Researcher: The target is a PilZ domain-containing protein from Pseudidiomarina.

Target sequence: MATKRLNIDTEEQLRRAYMPFIKQGALFVATDDPYKLGDELTLVVRLPEDTEDTLVKGTVVWLSPATASTSDLRGIGVQFRDDKSHLRNRIETKLGNFGESASPTATM

Starting minibinder: SEEEEFDFKDLSYEQRQLYEILMTAVTGVYIAEQSGNEELEEKIIEQFKEFLKGMSKERLEQMRRLIYLIFDDPKYSSAVIKILAIVEELLKEQ

Co-folded model of the target and the binder:
Amino acid sequence: MATKRLNIDTEEQLRRAYMPFIKQGALFVATDDPYKLGDELTLVVRLPEDTEDTLVKGTVVWLSPATASTSDLRGIGVQFRDDKSHLRNRIETKLGNFGESASPTATM
Amino acid sequence: SEEEEFDFKDLSYEQRQLYEILMTAVTGVYIAEQSGNEELEEKIIEQFKEFLKGMSKERLEQMRRLIYLIFDDPKYSSAVIKILAIVEELLKEQ
Repeated sequence: MATKRLNIDTEEQLRRAYMPFIKQGALFVATDDPYKLGDELTLVVRLPEDTEDTLVKGTVVWLSPATASTSDLRGIGVQFRDDKSHLRNRIETKLGNFGESASPTATM
Repeated sequence: SEEEEFDFKDLSYEQRQLYEILMTAVTGVYIAEQSGNEELEEKIIEQFKEFLKGMSKERLEQMRRLIYLIFDDPKYSSAVIKILAIVEELLKEQ
């Protein structure tokens, strides 16, 4: 099982990488490495301002088109599987997302 | 898993194509929304509508089912809401 490191330094970078619309949550990982839908991997994620890594198992659910014009648009979407560390909730907290309640995200 | 009724290894060629169309559209709309790029968003929506042009009711129903299998509850994302609305409007016209 492959391991992929994703160091996210800023909230803006986190917002661009996070895919909240995928069941269980997902992160976009910029890579030119070959993957197939359904591939399993371990993500080693460092969130902004955190000093510790978080490990989460993931499944490749998105392959960006080969026609993506820049290297930061080429990559894979990795859906969280078995999210024991509650990485999705930690991401949403850092981004000011508090679930389905009518909490305004722009004022966080 | 059997709970999700969705496994990438069991996708037919046709289902794989619908999956890729959906993922491209929703991801693209989401990205356009996050960057405030209304021109990109409109282009992606137009391209999505062109893909759906002439699709049978059966294929549109498959798309709707895939939306609920792949994505969270639409109330969590305007991108999903927008794409779902297009599919449902086309189904009403059938």

Modeller: Every structure and outcome here is a computed prediction, with nothing measured in a lab.

Researcher: What does R16→D + E20→Y do in the binder's first helix?

Modeller: It is predicted to destabilize the complex, so the starting design remains the current lead. R16 grazes target L37, a contact the shorter aspartate does not maintain. Tyrosine at 20 only brushes target W62, as glutamate does, so its ring appears to add little packing.

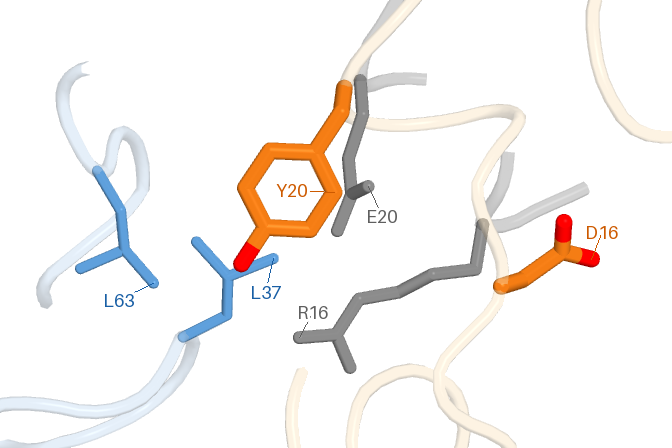
Binder R16→D + E20→Y near target L37 and L63, with old side chains gray, new ones orange and target residues blue. The close-ups each come from a single predicted structure, whose polar contacts are dashed; the text counts only contacts that most of the models share.

Researcher: And F71→M + S77→I, both at loop positions?

Modeller: This variant is predicted to destabilize the complex greatly. In the current lead, F71 rests against target F21 and I22, and S77 also meets F21. The variant cannot be placed reliably, but flexible methionine may be a poor substitute for a flat ring.

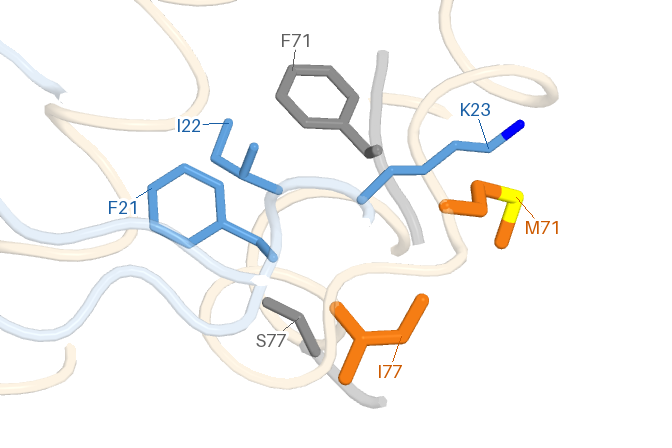
Binder F71→M + S77→I, overlaid on the earlier pose beside target F21, I22 and K23.

Researcher: What about F71→Y + D72→I?

Modeller: Strong destabilization is predicted, with no dependable binding arrangement. Binder D72 normally forms a backbone-to-backbone hydrogen bond with target F21 and a salt bridge with target R88. Isoleucine cannot supply that charge, while tyrosine adds a hydroxyl to a ring that packs against nonpolar residues. Either could contribute.

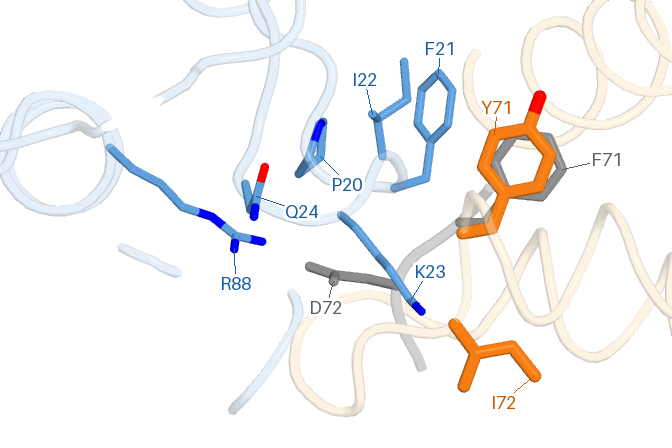
Binder F71→Y + D72→I with target P20 through Q24 and R88.

Researcher: How does L69→Q + V80→I fare, in the third and fourth helices?

Modeller: The pair is predicted to destabilize the complex. Position 69 skims target K23 with either side chain, while the larger I80 turns a marginal contact with target F21 into real packing. These contacts do not explain the loss.

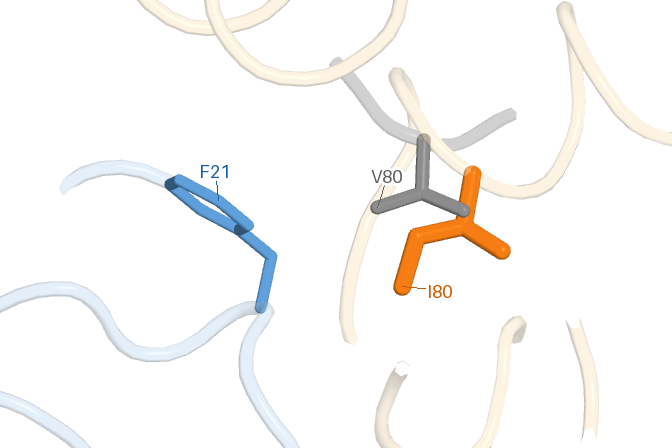
Binder V80→I beside target F21.

Researcher: What happens with F8→A + M23→Y?

Modeller: A large destabilization is predicted, and the binder's placement becomes uncertain. In the current lead, loop residue F8 covers target L37, G38 and V61, while M23 in the first helix meets target I22 and W62. Alanine removes most of one packing surface, and a rigid tyrosine may crowd the other.

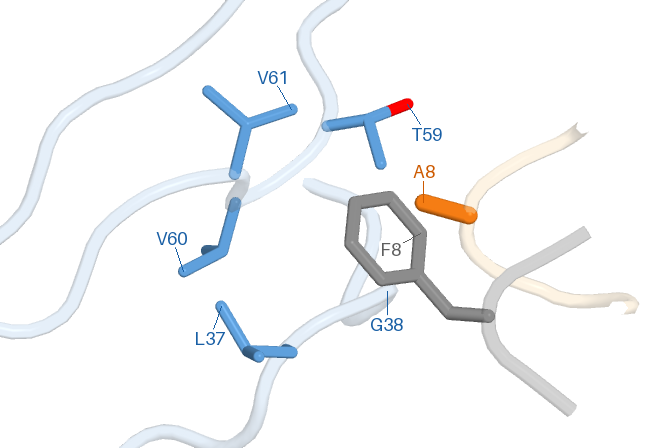
Binder F8→A, overlaid on the earlier pose near target L37, G38 and V61.

Researcher: And R16→A + F71→Y?

Modeller: That is predicted to destabilize the complex severely, leaving no trustworthy pose. Binder R16 has only a glancing contact with target L37, so I suspect the change to the ring against target F21 and I22, though the pair does not isolate it.

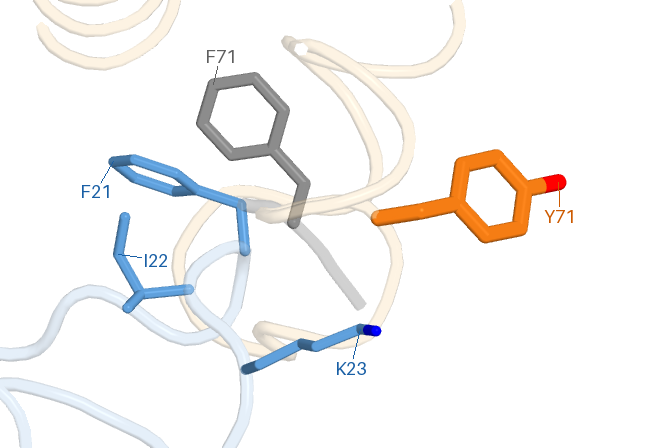
Binder F71→Y, overlaid on the earlier pose with target F21, I22 and K23.

Researcher: What does Y30→I + L69→V do, in the first and third helices?

Modeller: It is predicted to destabilize the complex, and the binder shifts. Y30 lies against target P20 and F21, whereas I30 meets target A106 and M108. V69 still grazes target K23. Binder V26 and T27 lose target F21, and M23 loses target I22. Binder K9 and K75 gain contacts with target E40 and P20, respectively, but K75 also approaches the like-charged target R88. The tyrosine may help hold the original alignment.

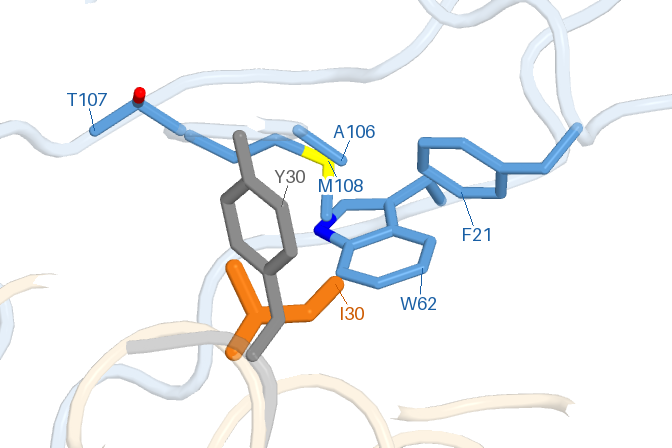
Binder Y30→I near target F21, A106 and M108, with the old binder overlaid on the new pose.

Researcher: How about V26→L + F71→Q?

Modeller: The prediction is a strongly destabilized complex without a reliable arrangement. Both original binder residues press against target F21. Glutamine puts a polar amide in place of an aromatic face, and leucine may be too bulky at 26.

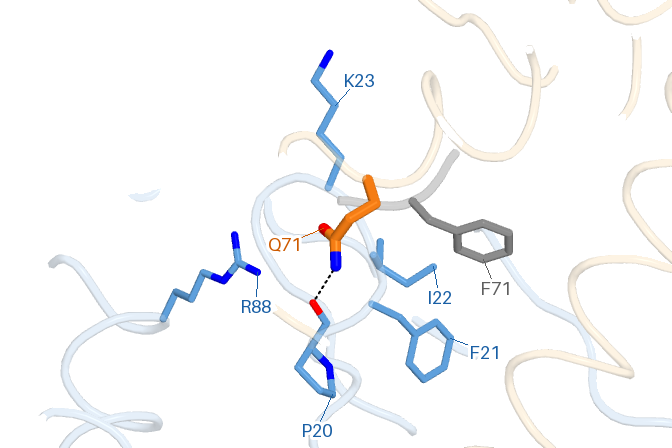
Binder F71→Q with target P20 through K23 and R88.

Researcher: What comes of Y19→F + F71→W?

Modeller: Together they are predicted to destabilize the complex sharply, and no clear pose emerges. Binder Y19, in the first helix, lies against target L37 and V61 and hydrogen-bonds to the V61 backbone. Phenylalanine lacks its hydroxyl, while tryptophan may be oversized beside target F21 and I22.

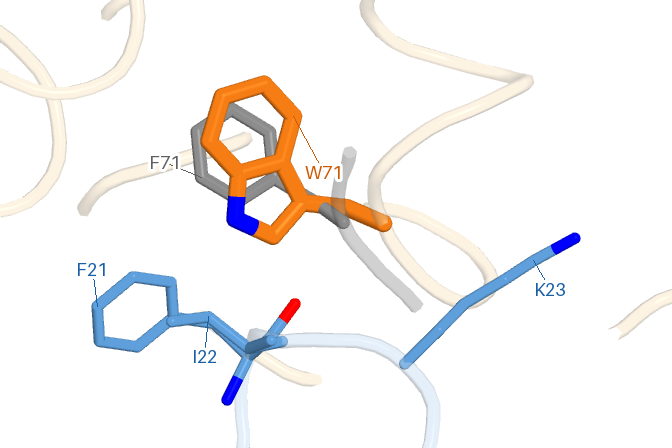
Binder F71→W beside target F21, I22 and K23.

Researcher: And R16→E + Y19→V?

Modeller: This variant is predicted to stabilize the complex greatly and becomes the current lead, carrying both replacements forward. E16 still brushes target L37. V19 loses the tyrosine's hydrogen bond and only skims target L37 and V61. Elsewhere, binder F8 leaves target L37 and G38, but K9 gains target G38, M23 gains target V61, and T24 hydrogen-bonds to target W62. The smaller valine may let the helix settle better, although its effect cannot be separated from the charge reversal at 16.

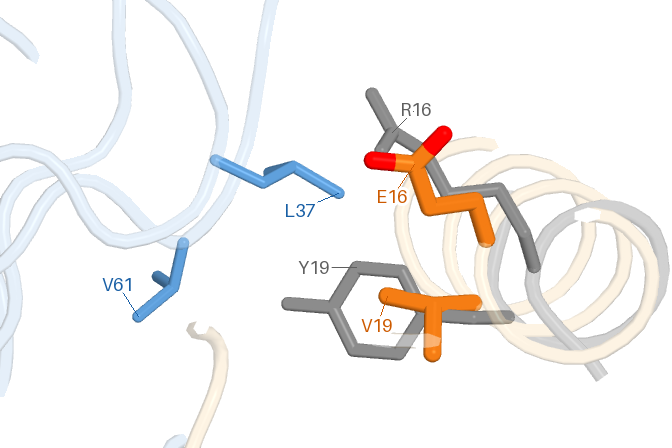
Binder R16→E + Y19→V near target L37 and V61.

Researcher: From there, what does V19→S + F71→M do?

Modeller: It is predicted to destabilize the complex heavily, with no credible placement. Serine removes the nonpolar surface near target L37 and V61, and methionine again removes the ring against target F21 and I22. Both could weaken hydrophobic packing.

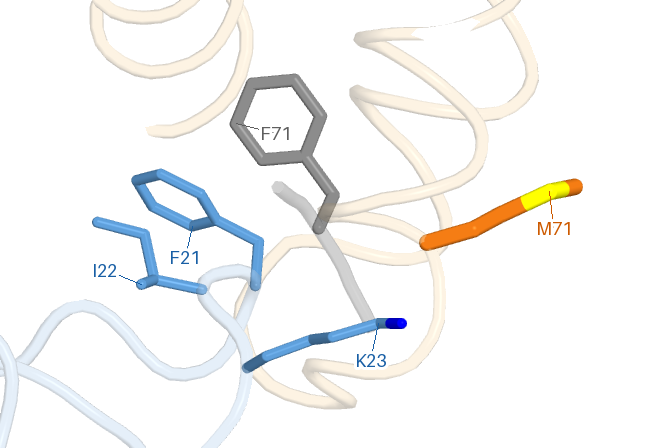
Binder F71→M, overlaid on the earlier pose beside target F21, I22 and K23.

Researcher: What about Y30→F + I70→Y?

Modeller: Severe destabilization is predicted, and the pose is unresolved. Binder I70, in the third helix, shares a backbone hydrogen bond with target K23, which a bulky tyrosine might disturb. F30 keeps a ring that could meet target P20 and F21, but the missing hydroxyl may matter too.

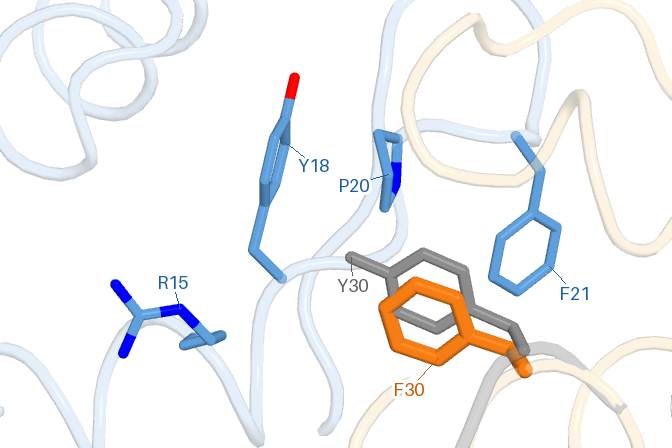
Binder Y30→F, overlaid on the earlier pose near target R15, Y18, P20 and F21.

Researcher: How does F8→L + F71→L fare?

Modeller: The two leucines are predicted to destabilize the complex greatly. Firm packing by F8 on target V61, and by F71 on target F21 and I22, gives way to glancing contacts. Binder M23 loses target V61, and T24 loses its hydrogen bond to target W62. New packing by binder L11, I70 and D72 apparently cannot compensate, suggesting that shape matters as well as hydrophobicity.

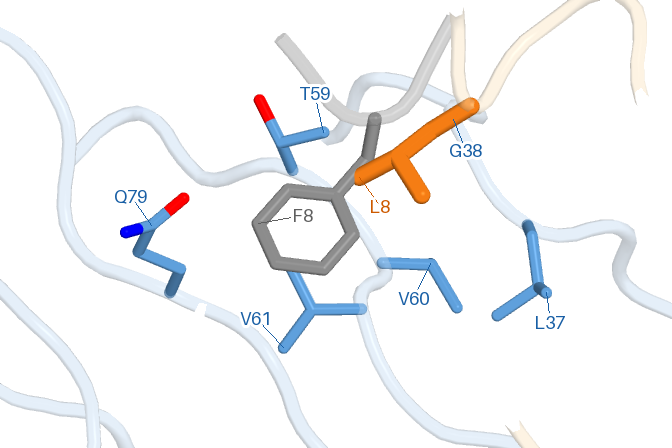
Binder F8→L near target L37, G38 and V61.

Researcher: And F8→L + I70→P?

Modeller: A large destabilization is predicted, with no dependable pose. Leucine removes the ring against target V61. Proline lacks a backbone amide hydrogen and can distort a helix, so it may upset the backbone pairing with target K23.

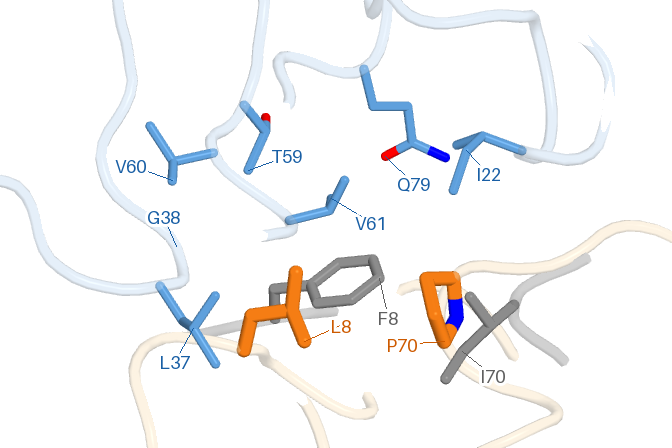
Binder F8→L + I70→P with target I22, L37, G38 and V61.

Researcher: What happens with F8→Q + D72→L?

Modeller: This pair is predicted to destabilize the complex strongly, leaving its geometry uncertain. In the current lead, D72 bonds to the backbone of target F21, leans on K23 and pairs with R88. Leucine cannot form that salt bridge, and polar glutamine probably suits target V61 less than phenylalanine does.

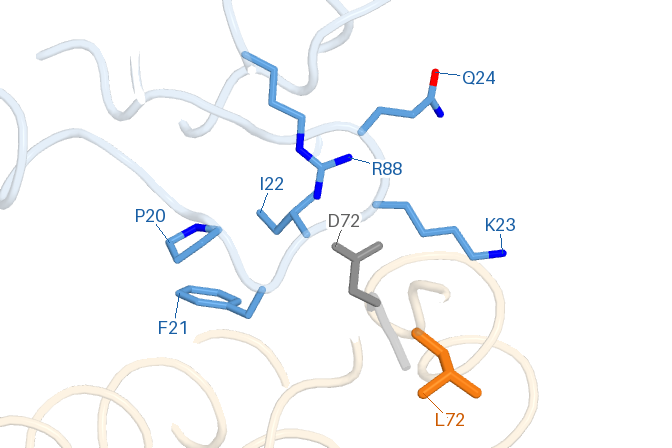
Binder D72→L with target F21, K23 and R88.

Researcher: How about T24→S + F71→Y?

Modeller: It is predicted to destabilize the complex by a wide margin. Y71 still sits against target F21 and I22, but S24 only grazes target W62, losing threonine's hydrogen bond. That loss may contribute, although the other Y71 variants also fare badly with T24 present.

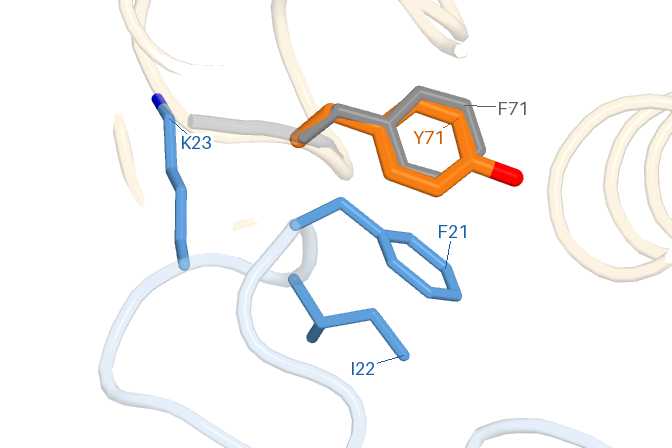
Binder F71→Y beside target F21, I22 and K23.

Researcher: What does E4→D + I70→V do?

Modeller: The variant is predicted to destabilize the complex. Shortening binder loop residue 4 removes a faint contact with target K23, while V70 keeps its backbone hydrogen bond to that lysine. Such small contact changes leave the cause unclear.

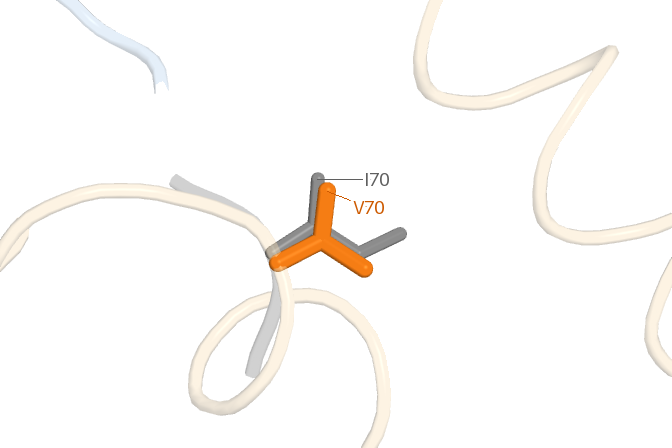
Binder I70→V, with no target residue close enough to draw.

Researcher: And L11→M + D72→E, both in loops?

Modeller: These replacements are predicted to stabilize the complex, and both join the current lead. M11 packs against target L37, which leucine only brushes. E72 keeps the backbone bond to target F21, the contact with K23 and the salt bridge with R88. It adds packing on target F21 and a hydrogen bond to the Q24 backbone. Longer reach plausibly helps at both positions, though neither is tested alone.

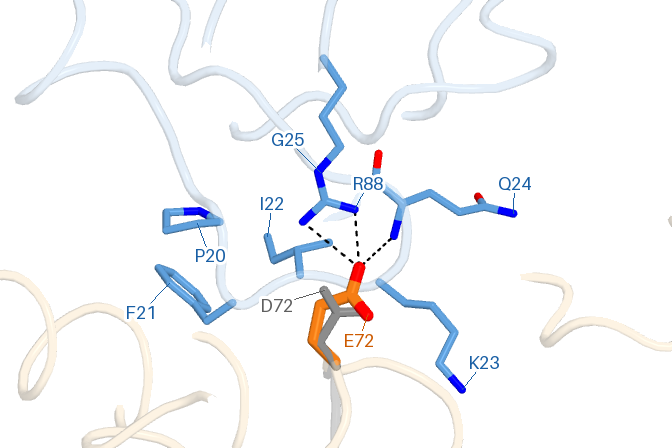
Binder D72→E with target F21, K23, Q24 and R88.

Researcher: Which design is best overall?

Modeller: The one carrying L11→M + R16→E + Y19→V + D72→E. It is predicted to form a far more stable complex than the starting design, with a confidently modelled interface.

Final sequence: SEEEEFDFKDMSYEQEQLVEILMTAVTGVYIAEQSGNEELEEKIIEQFKEFLKGMSKERLEQMRRLIYLIFEDPKYSSAVIKILAIVEELLKEQ

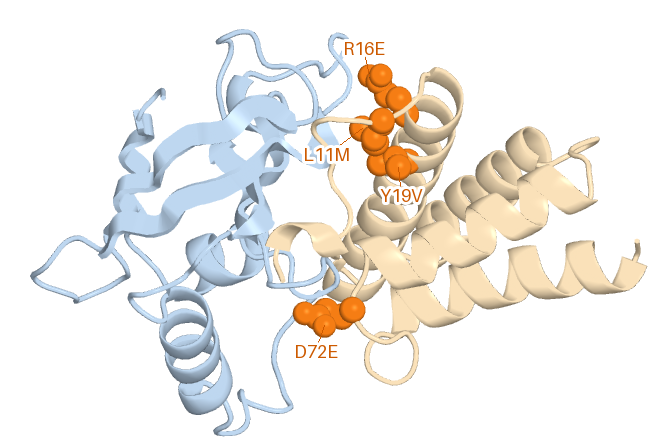
The whole final complex, with the target pale blue, the binder pale orange and side chains that differ from the start as orange spheres.

Researcher: What does this target want from a binder?

Modeller: The predictions favor surrounding target F21 with aromatic rings at binder positions 30 and 71, alongside the smaller V26 and T27. Binder Y68, I70 and E72 hold the same target loop through backbone hydrogen bonds, with a long acidic side chain at 72 pairing with target R88.

Around target L37, V61 and W62, they favor nonpolar packing from binder F8, M11 and M23, a hydrogen bond from T24, and compact V19 together with E16. Binder E5 and K9 add salt bridges to target R81 and E40, respectively.

They disfavor replacing F8, Y30, I70 or F71, even with the similar residues tried, and putting a hydrophobic side chain at 72. Because every variant pairs two replacements, each single-position preference remains an inference.